Side-chain substitutions in a minibinder against an ArsR-type protein

A phenylalanine near the target's C-terminus stood out in the binding site, its ring lying among several hydrophobic side chains of the binder. The target was an HTH arsR-type domain-containing protein from unclassified Candidatus Omnitrophota, and the binder had 94 residues.

Target sequence: MEESCINFFRALSDITRQEILELLAEHERCVNELCREFENMTQPTISHHLQILKRCDLVRTHRKGKMIYYSINKKVLRNGFEGFIARFDIEILE

Starting binder sequence: EEEEELELLKGLTKEERQEAIEELFRFMIRIGFILFIAAAQSDEDGAEEAREFFRTTKRKLKRFAKRHGVENFEEAFEEFEEAFEEALEEVEEQ

Predicted starting complex, target first:
């Protein structure tokens, strides 16, 4: 099993990280902007999720002044998605 | 984790296996929607690229659903298509 496929599924199996990626798909955001979309989450919690995504290359960072902005890494997410569908379809049948 | 879930599929009853397959199907639909949003935000060809991605992904997931007996596929995709059209209209108006 390719380690990248395991990391892709593990990184995205959390509903909060899926919601973060959905927001980042619209445009880049910093942690403060992301926290405003979640009523019950602190900045350290959001930051923790972002570090998980960054470690798997699913997001990129960009400094603007003192703020760090996160953006979705479209190529990595798309490659992981297509690979996951193809492998999962085959492995389920066999 | 991907390997763990696939191995769990092998040890499940017929009903448990089907439920797990349907949950993974919904996961793939969710990730596909995130990618659609990201594709729509690309350059001037964003809307065309997003439409092609949606059409191709819908075809792949429809085949997966028929092959593995996923119920309520049409209902899940109707809600998804409405969200897709709304998102595309917003992108094209900007």
């Amino acid at each position: 099993m390719e380690e990248s496929c395991i990391n892709f599924f593990r990184a995205l199996s959390d509903i909060t990280r899926q919601e973060i990626l959905e927001l980042l798909a619209e445009h880049e955001r910093c942690v403060n902007e992301l926290c405003r979309e979640f009523e019950n989450m602190t900045q350290p919690t959001i930051s923790h999720h972002l570090q998980i995504l960054k470690r798997c290359d699913l997001v990129r960072t960009h400094r603007k002044g003192k703020m760090i902005y996160y953006s979705i890494n479209k190529k990595v997410l798309r490659n992981g998605f297509e690979g996951f569908i193809a492998r999962f379809d085959i492995e389920i049948l066999e | 984790e991907e390997e763990e879930e696939l191995e769990l599929l092998k040890g499940l009853t017929k009903e448990e296996r089907q439920e797990a397959i349907e949950e993974l199907f919904r996961f793939m639909i969710r990730i596909g929607f995130i990618l659609f949003i990201a594709a729509a935000q690309s350059d001037e060809d964003g809307a065309e690229e997003a439409r092609e991605f949606f059409r191709t992904t819908k075809r792949k997931l429809k085949r997966f659903a028929k092959r593995h007996g996923v119920e309520n596929f049409e209902e899940a995709f109707e809600e998804f298509e409405e969200a897709f059209e709304e998102a595309l209209e917003e992108v094209e108006e900007q």

Nothing was measured in a laboratory: all structures were computed, and every effect was judged from the predicted interface. Each step was compared with the baseline, the best design up to that point.

That phenylalanine, target Phe88, belonged to a largely helical, hydrophobic surface that included Phe9, Leu12, Phe81 and Phe84, with charged residues around it. The binder covered this surface mainly with its first helix and partly with its second.

Step 1, Ala38Gln, had a strongly negative predicted effect. In the first helix, Ala38 had rested against target Ile72 and Lys74, with a backbone hydrogen bond to the latter. The variant could not be placed reliably on the target, so its contacts were unknown. Glutamine may have been too long for a spot that fitted a methyl group.

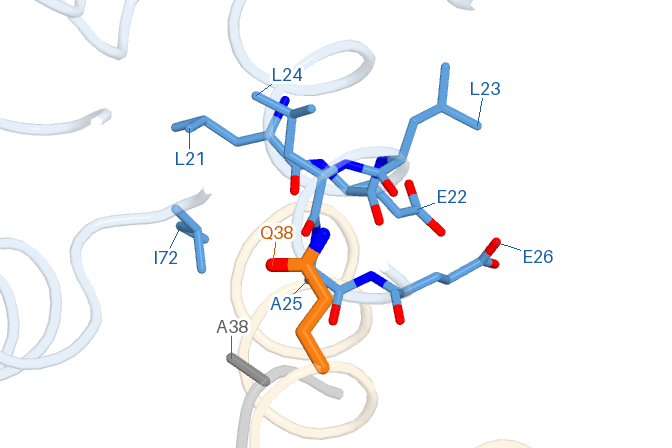
Ala38Gln laid onto the earlier pose near target Leu21 to Glu26 and Ile72, with the old side chain gray, the new one orange and target residues blue. These views use one predicted model apiece and draw its polar contacts as dashes; the text follows the consensus of the predictions, so the two can differ.

In step 2, Phe33Tyr gave a positive predicted effect and became the baseline. Both rings, on the first helix, only grazed target Glu22. Elsewhere, binder Leu8 and Leu24 gained contact with target Phe84, and Ile31 with Leu77, while the Ala38 hydrogen bond disappeared. The added hydroxyl may have suited this polar edge, but the local contacts did not explain the gain.

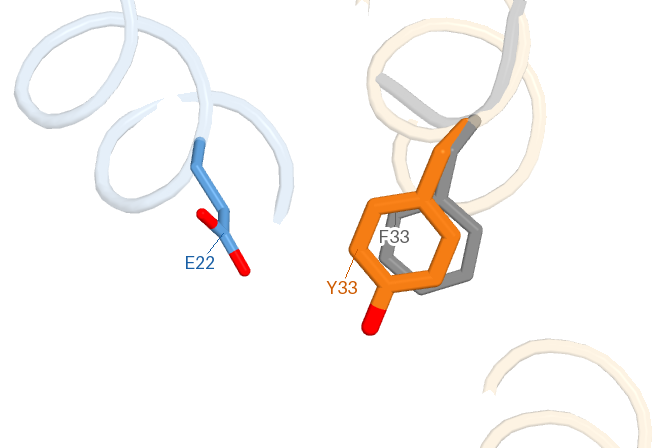
Phe33Tyr beside target Glu22.

Step 3 introduced Arg17Phe, and the predicted effect was strongly negative. Arg17, in the first helix, had made no lasting contact with the target, yet the variant yielded no dependable binding arrangement. The contacts offered no explanation, although replacing a charged side chain with an aromatic ring might have disturbed the binder itself.

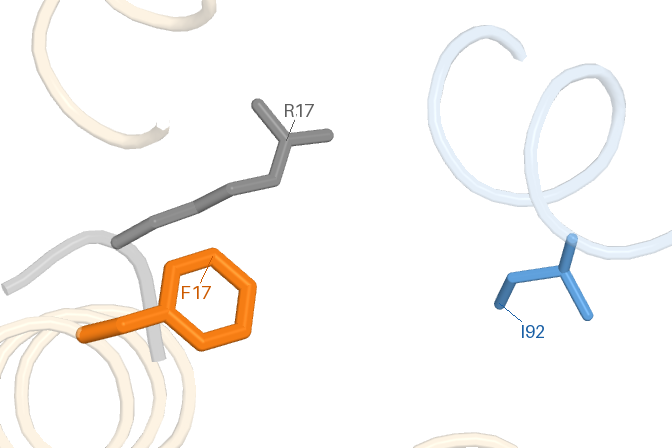
Arg17Phe near target Ile92.

For Gln41Tyr, step 4, the predicted effect was positive, and the substitution was retained. Both residues lay against target Glu26 from the end of the first helix, where a broad ring plausibly covered more of the glutamate. Farther away, binder Leu6 gained a backbone hydrogen bond to target Glu91, and Arg63 a salt bridge to Asp89.

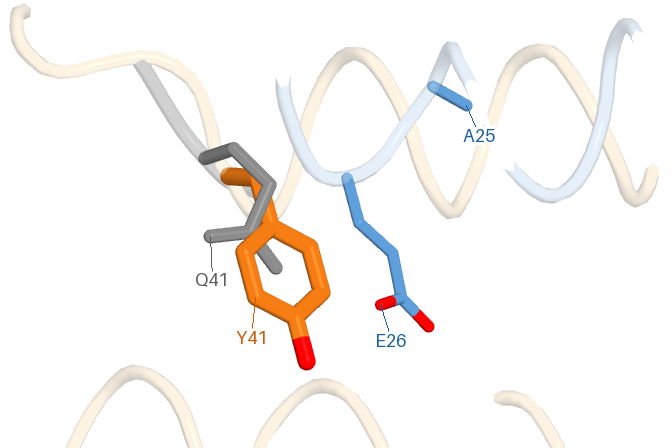
Gln41Tyr beside target Ala25 and Glu26.

Tyr41Val, in step 5, had a negative predicted effect. Where tyrosine had leaned on target Glu26, valine only brushed it and Ala25, suggesting insufficient reach. The binder's N-terminal loop also lost the Glu4 salt bridge to target Arg87, the Leu6 hydrogen bond and the contact of Glu7 with Ile6.

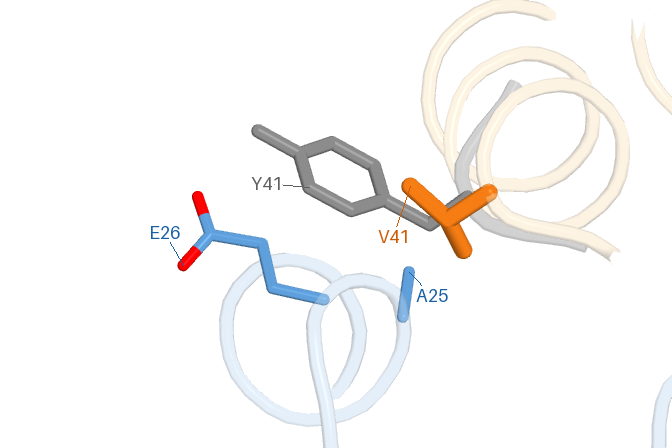
Tyr41Val beside target Ala25 and Glu26.

The predicted effect of step 6, Glu7Lys, was neutral, leaving the baseline in place. Glu7 in the N-terminal loop had touched target Ile6, whereas lysine found no regular partner. The Glu4 salt bridge, the Leu6 hydrogen bond and a Leu8 contact with target Phe9 were lost, while binder His68 gained a hydrogen bond to Asp89. These loop contacts therefore seemed dispensable.

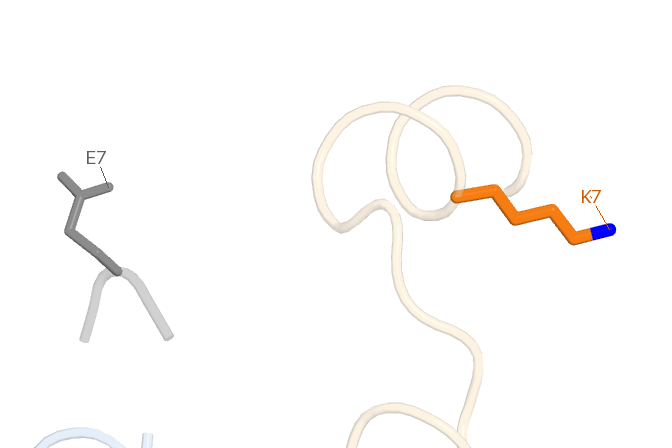
Glu7Lys, with the old binder laid onto the new pose and no target residue close enough to draw.

Step 7 combined Tyr33Gln/Leu35Ile, with a positive predicted effect, and both were carried forward. Tyr33 had by then been resting on target Glu22, a contact glutamine did not keep. Ile35, in the first helix, met target Leu77, Arg78 and Phe81 just as leucine had. Binder Phe27 gained contact with Ser13, and Ile31 lost Leu77. Isoleucine's different branching may have fitted this mostly nonpolar patch better, but neither substitution was tested alone.

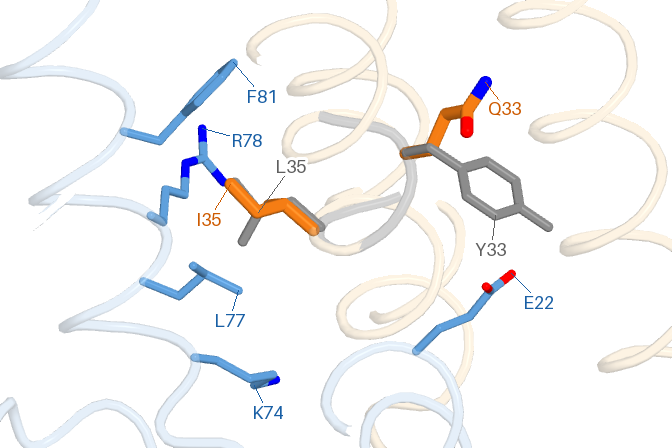
Tyr33Gln/Leu35Ile with target Glu22, Lys74, Leu77, Arg78 and Phe81.

With Phe64His in step 8, the predicted effect was negative. Phe64 on the second helix had lain against target Phe88. Histidine kept that contact and added Asp89, but its more polar ring was probably a poorer partner for phenylalanine. Binder Met28 also lost contact with target Phe81, and Ser42 its hydrogen bond to Lys74.

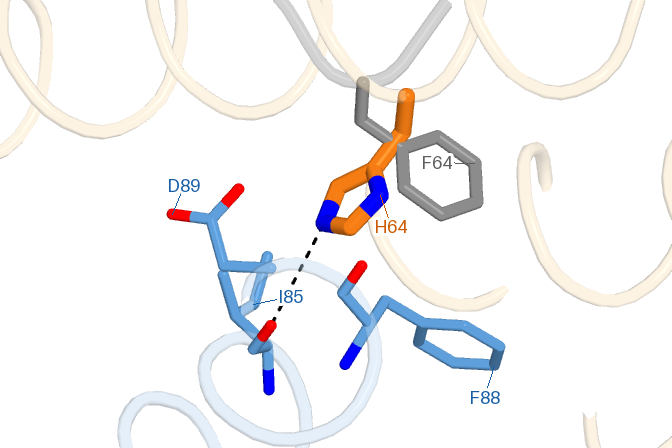
Phe64His beside target Ile85, Phe88 and Asp89.

Step 9, Glu90Lys, was neutral in its predicted effect and was not retained. On the third helix, Glu90 had sat near the like-charged target Glu26. Lysine formed a salt bridge there, and binder Phe64 gained contact with Ile92. The ion pair apparently added little, perhaps because water screens charges at an interface's edge.

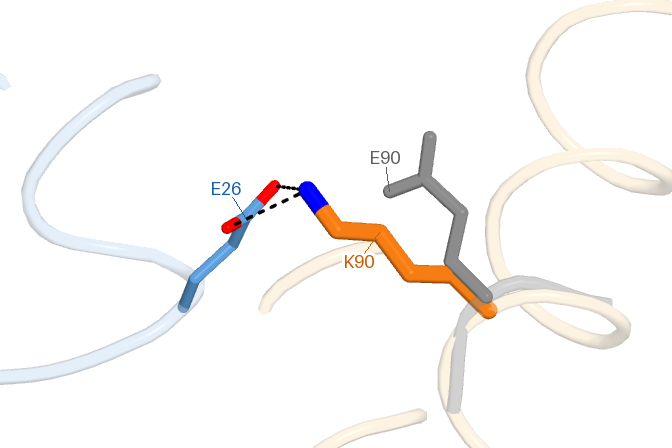
Glu90Lys beside target Glu26.

Arg30Asn/Gln33Tyr produced a negative predicted effect in step 10. Arg30 in the first helix had formed a salt bridge with target Glu22, whereas the shorter, uncharged asparagine merely skimmed Gln18. Tyr33 regained contact with Glu22, binder Ile31 reached Gln18, and Glu49 paired with Arg78. The lost salt bridge was a plausible cause, though the returning tyrosine could also have contributed.

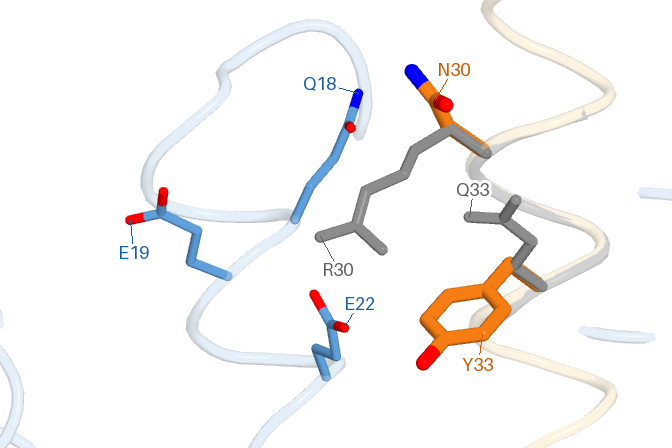
Arg30Asn/Gln33Tyr with target Gln18, Glu19 and Glu22.

In step 11, Glu52Asn/Phe64Ile had a neutral predicted effect, and the baseline stood. Asn52, on the second helix, gave up the glutamate's salt bridge to target Arg78, but binder Glu49 formed one instead. Ile64 kept the contact with Phe88 and added Asp89, as histidine had done. Subject to the accompanying substitution, this suggested that position 64 needed hydrophobicity more than a ring.

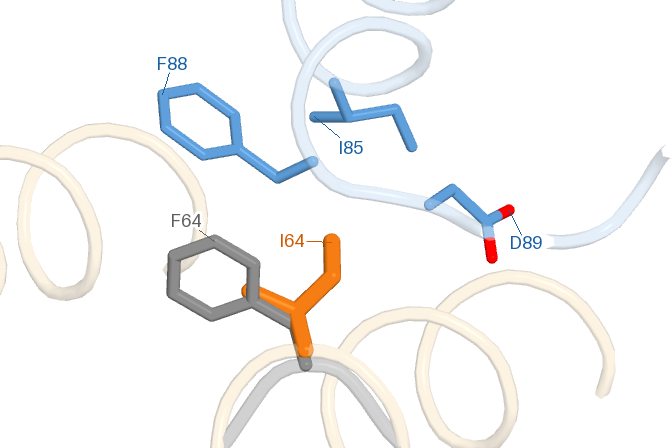
Phe64Ile beside target Ile85, Phe88 and Asp89.

Ile37Val, step 12, likewise had a neutral predicted effect and was not adopted. Both side chains met target Ala25 from the first helix, so isoleucine's extra carbon appeared unnecessary for this small nonpolar contact.

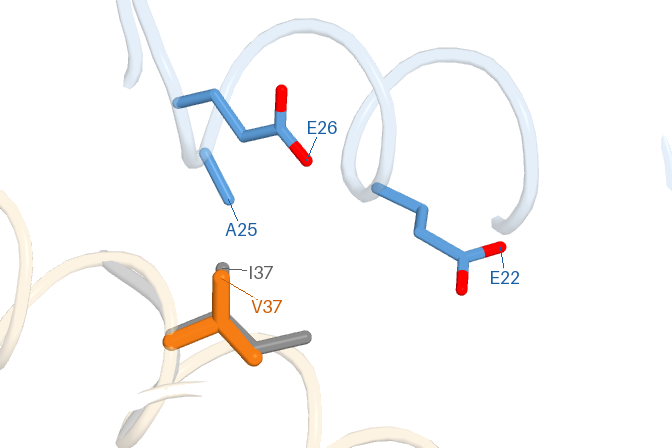
Ile37Val near target Glu22, Ala25 and Glu26.

For Leu6Phe in step 13, the predicted effect was negligible, and leucine stayed. Phenylalanine preserved the loop's contact with target Phe88 and extended to Glu91, while binder Arg17 gained a hydrogen bond to the backbone of Ile92. Either hydrophobic side chain seemed adequate beside the target's ring.

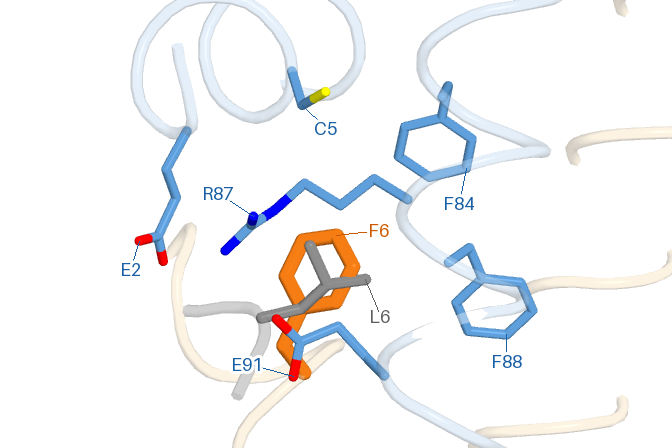
Leu6Phe near target Phe84, Arg87, Phe88 and Glu91.

Step 14 paired Leu6Ser/Tyr41Ala, and the predicted effect was negative. Serine lost leucine's contact with target Phe88 and made only a glancing one with Glu91. Alanine still touched Glu26, with far less surface to offer than tyrosine. Either reduction in size could have been responsible.

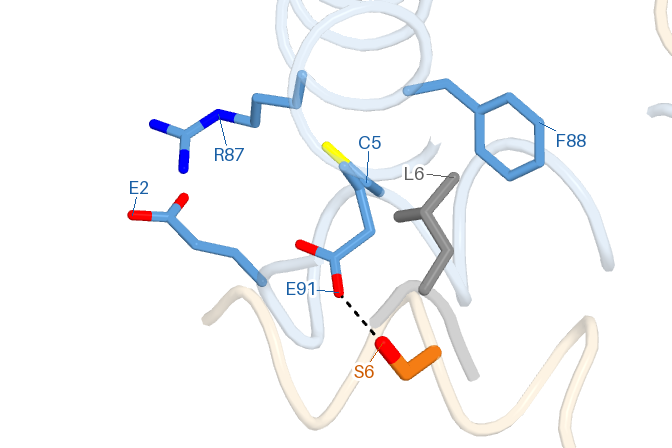
Leu6Ser near target Arg87, Phe88 and Glu91.

A negative predicted effect followed Ala38His/Tyr41Trp in step 15. Histidine kept alanine's contacts with target Ala25 and Lys74, added Ile72 and donated a hydrogen bond to the Ala25 backbone. Tryptophan remained on Glu26. Binder Glu49 and Phe64 gained contacts, but Ser42 lost its hydrogen bond to Lys74. Crowding at position 38 would agree with step 1, although the two substitutions could not be separated.

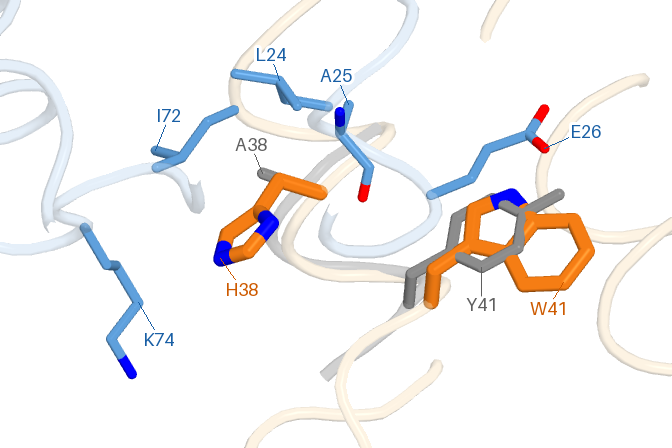
Ala38His/Tyr41Trp with target Ala25, Glu26, Ile72 and Lys74.

Step 16, Glu90Gly, gave a neutral predicted effect and was not kept. Removing the side chain ended the like-charge approach to target Glu26, and the Ser42 hydrogen bond also disappeared. Together with step 9, this implied that charge at position 90 mattered little, and that losing the hydrogen bond was not harmful in itself.

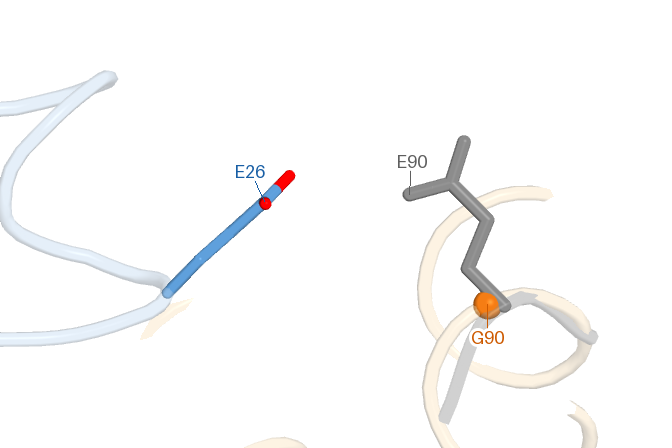
Glu90Gly near target Glu26.

The predicted effect of Ala38Met in step 17 was negative. Methionine reached beyond target Ala25 and Lys74 to Ile72, Leu77 and Arg78. Binder Ile37 and Glu49 gained contacts, but Met28 lost Phe81, Phe53 lost Arg78, and Ser42 lost its bond to Lys74. Since polar and nonpolar replacements had both fared poorly, size was the likely problem, with the longer side chain shifting neighboring contacts.

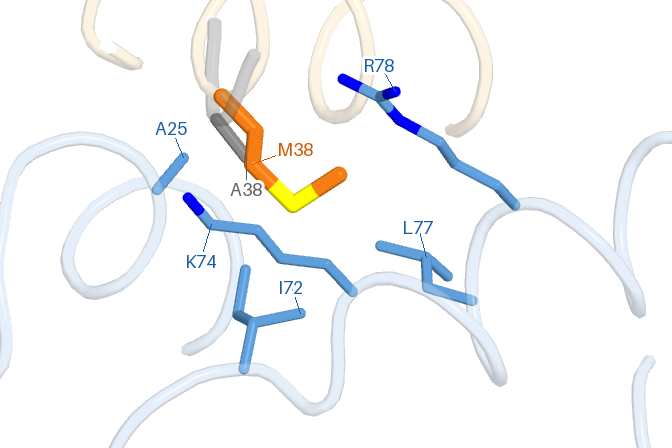
Ala38Met among target Ala25, Ile72, Lys74, Leu77 and Arg78.

In step 18, Leu24Val had a neutral predicted effect, and the baseline was unchanged. From the first helix, valine still touched target Phe84 and Phe88 but no longer reached Phe9. The smaller hydrophobic residue evidently sufficed, possibly because binder Phe27 also covered Phe9.

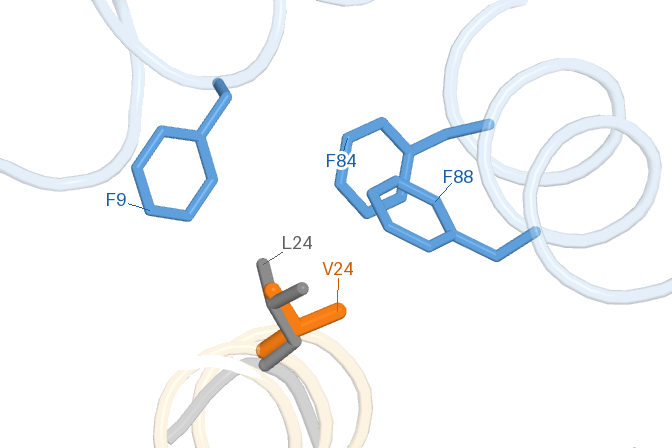
Leu24Val near target Phe9, Phe84 and Phe88.

The best design overall came from step 7 and carried Phe33Gln/Leu35Ile/Gln41Tyr relative to the start. Its predicted improvement over the starting binder was large, and its interface was modelled with confidence.

Final binder sequence: EEEEELELLKGLTKEERQEAIEELFRFMIRIGQIIFIAAAYSDEDGAEEAREFFRTTKRKLKRFAKRHGVENFEEAFEEFEEAFEEALEEVEEQ

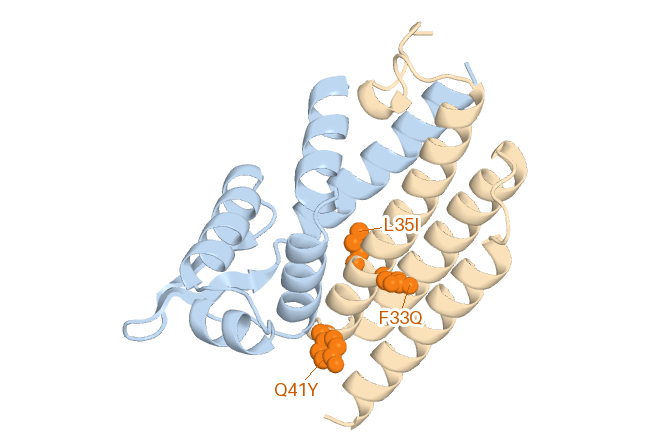
The final complex, with the target pale blue, the binder pale orange and side chains differing from the start as orange spheres.

Overall, the predictions favored a hydrophobic helical face against this target. Binder Leu24, Phe27, Met28, Ile31, Ile34 and Ile35 carried the center, covering target Phe9, Leu12, Leu21, Leu77, Phe81, Phe84 and Phe88, with Phe53 supporting from the second helix. Several of these were never varied, so their role rested on modelled contacts alone. Nonpolar side chains suited positions 6 and 64 beside target Phe88, and valine was tolerated at 24 and 37. At the rim, the predictions favored a small alanine at 38, tyrosine at 41 against target Glu26 and, less certainly, arginine at 30 opposite Glu22. Gln33 and Ile35 were favored as a pair.

The predictions argued against enlarging position 38, shrinking position 41, and placing histidine at 64 or phenylalanine at 17. Reversing peripheral charges at 7 or 90 brought no expected benefit, and additional contacts did not by themselves make a better predicted interface.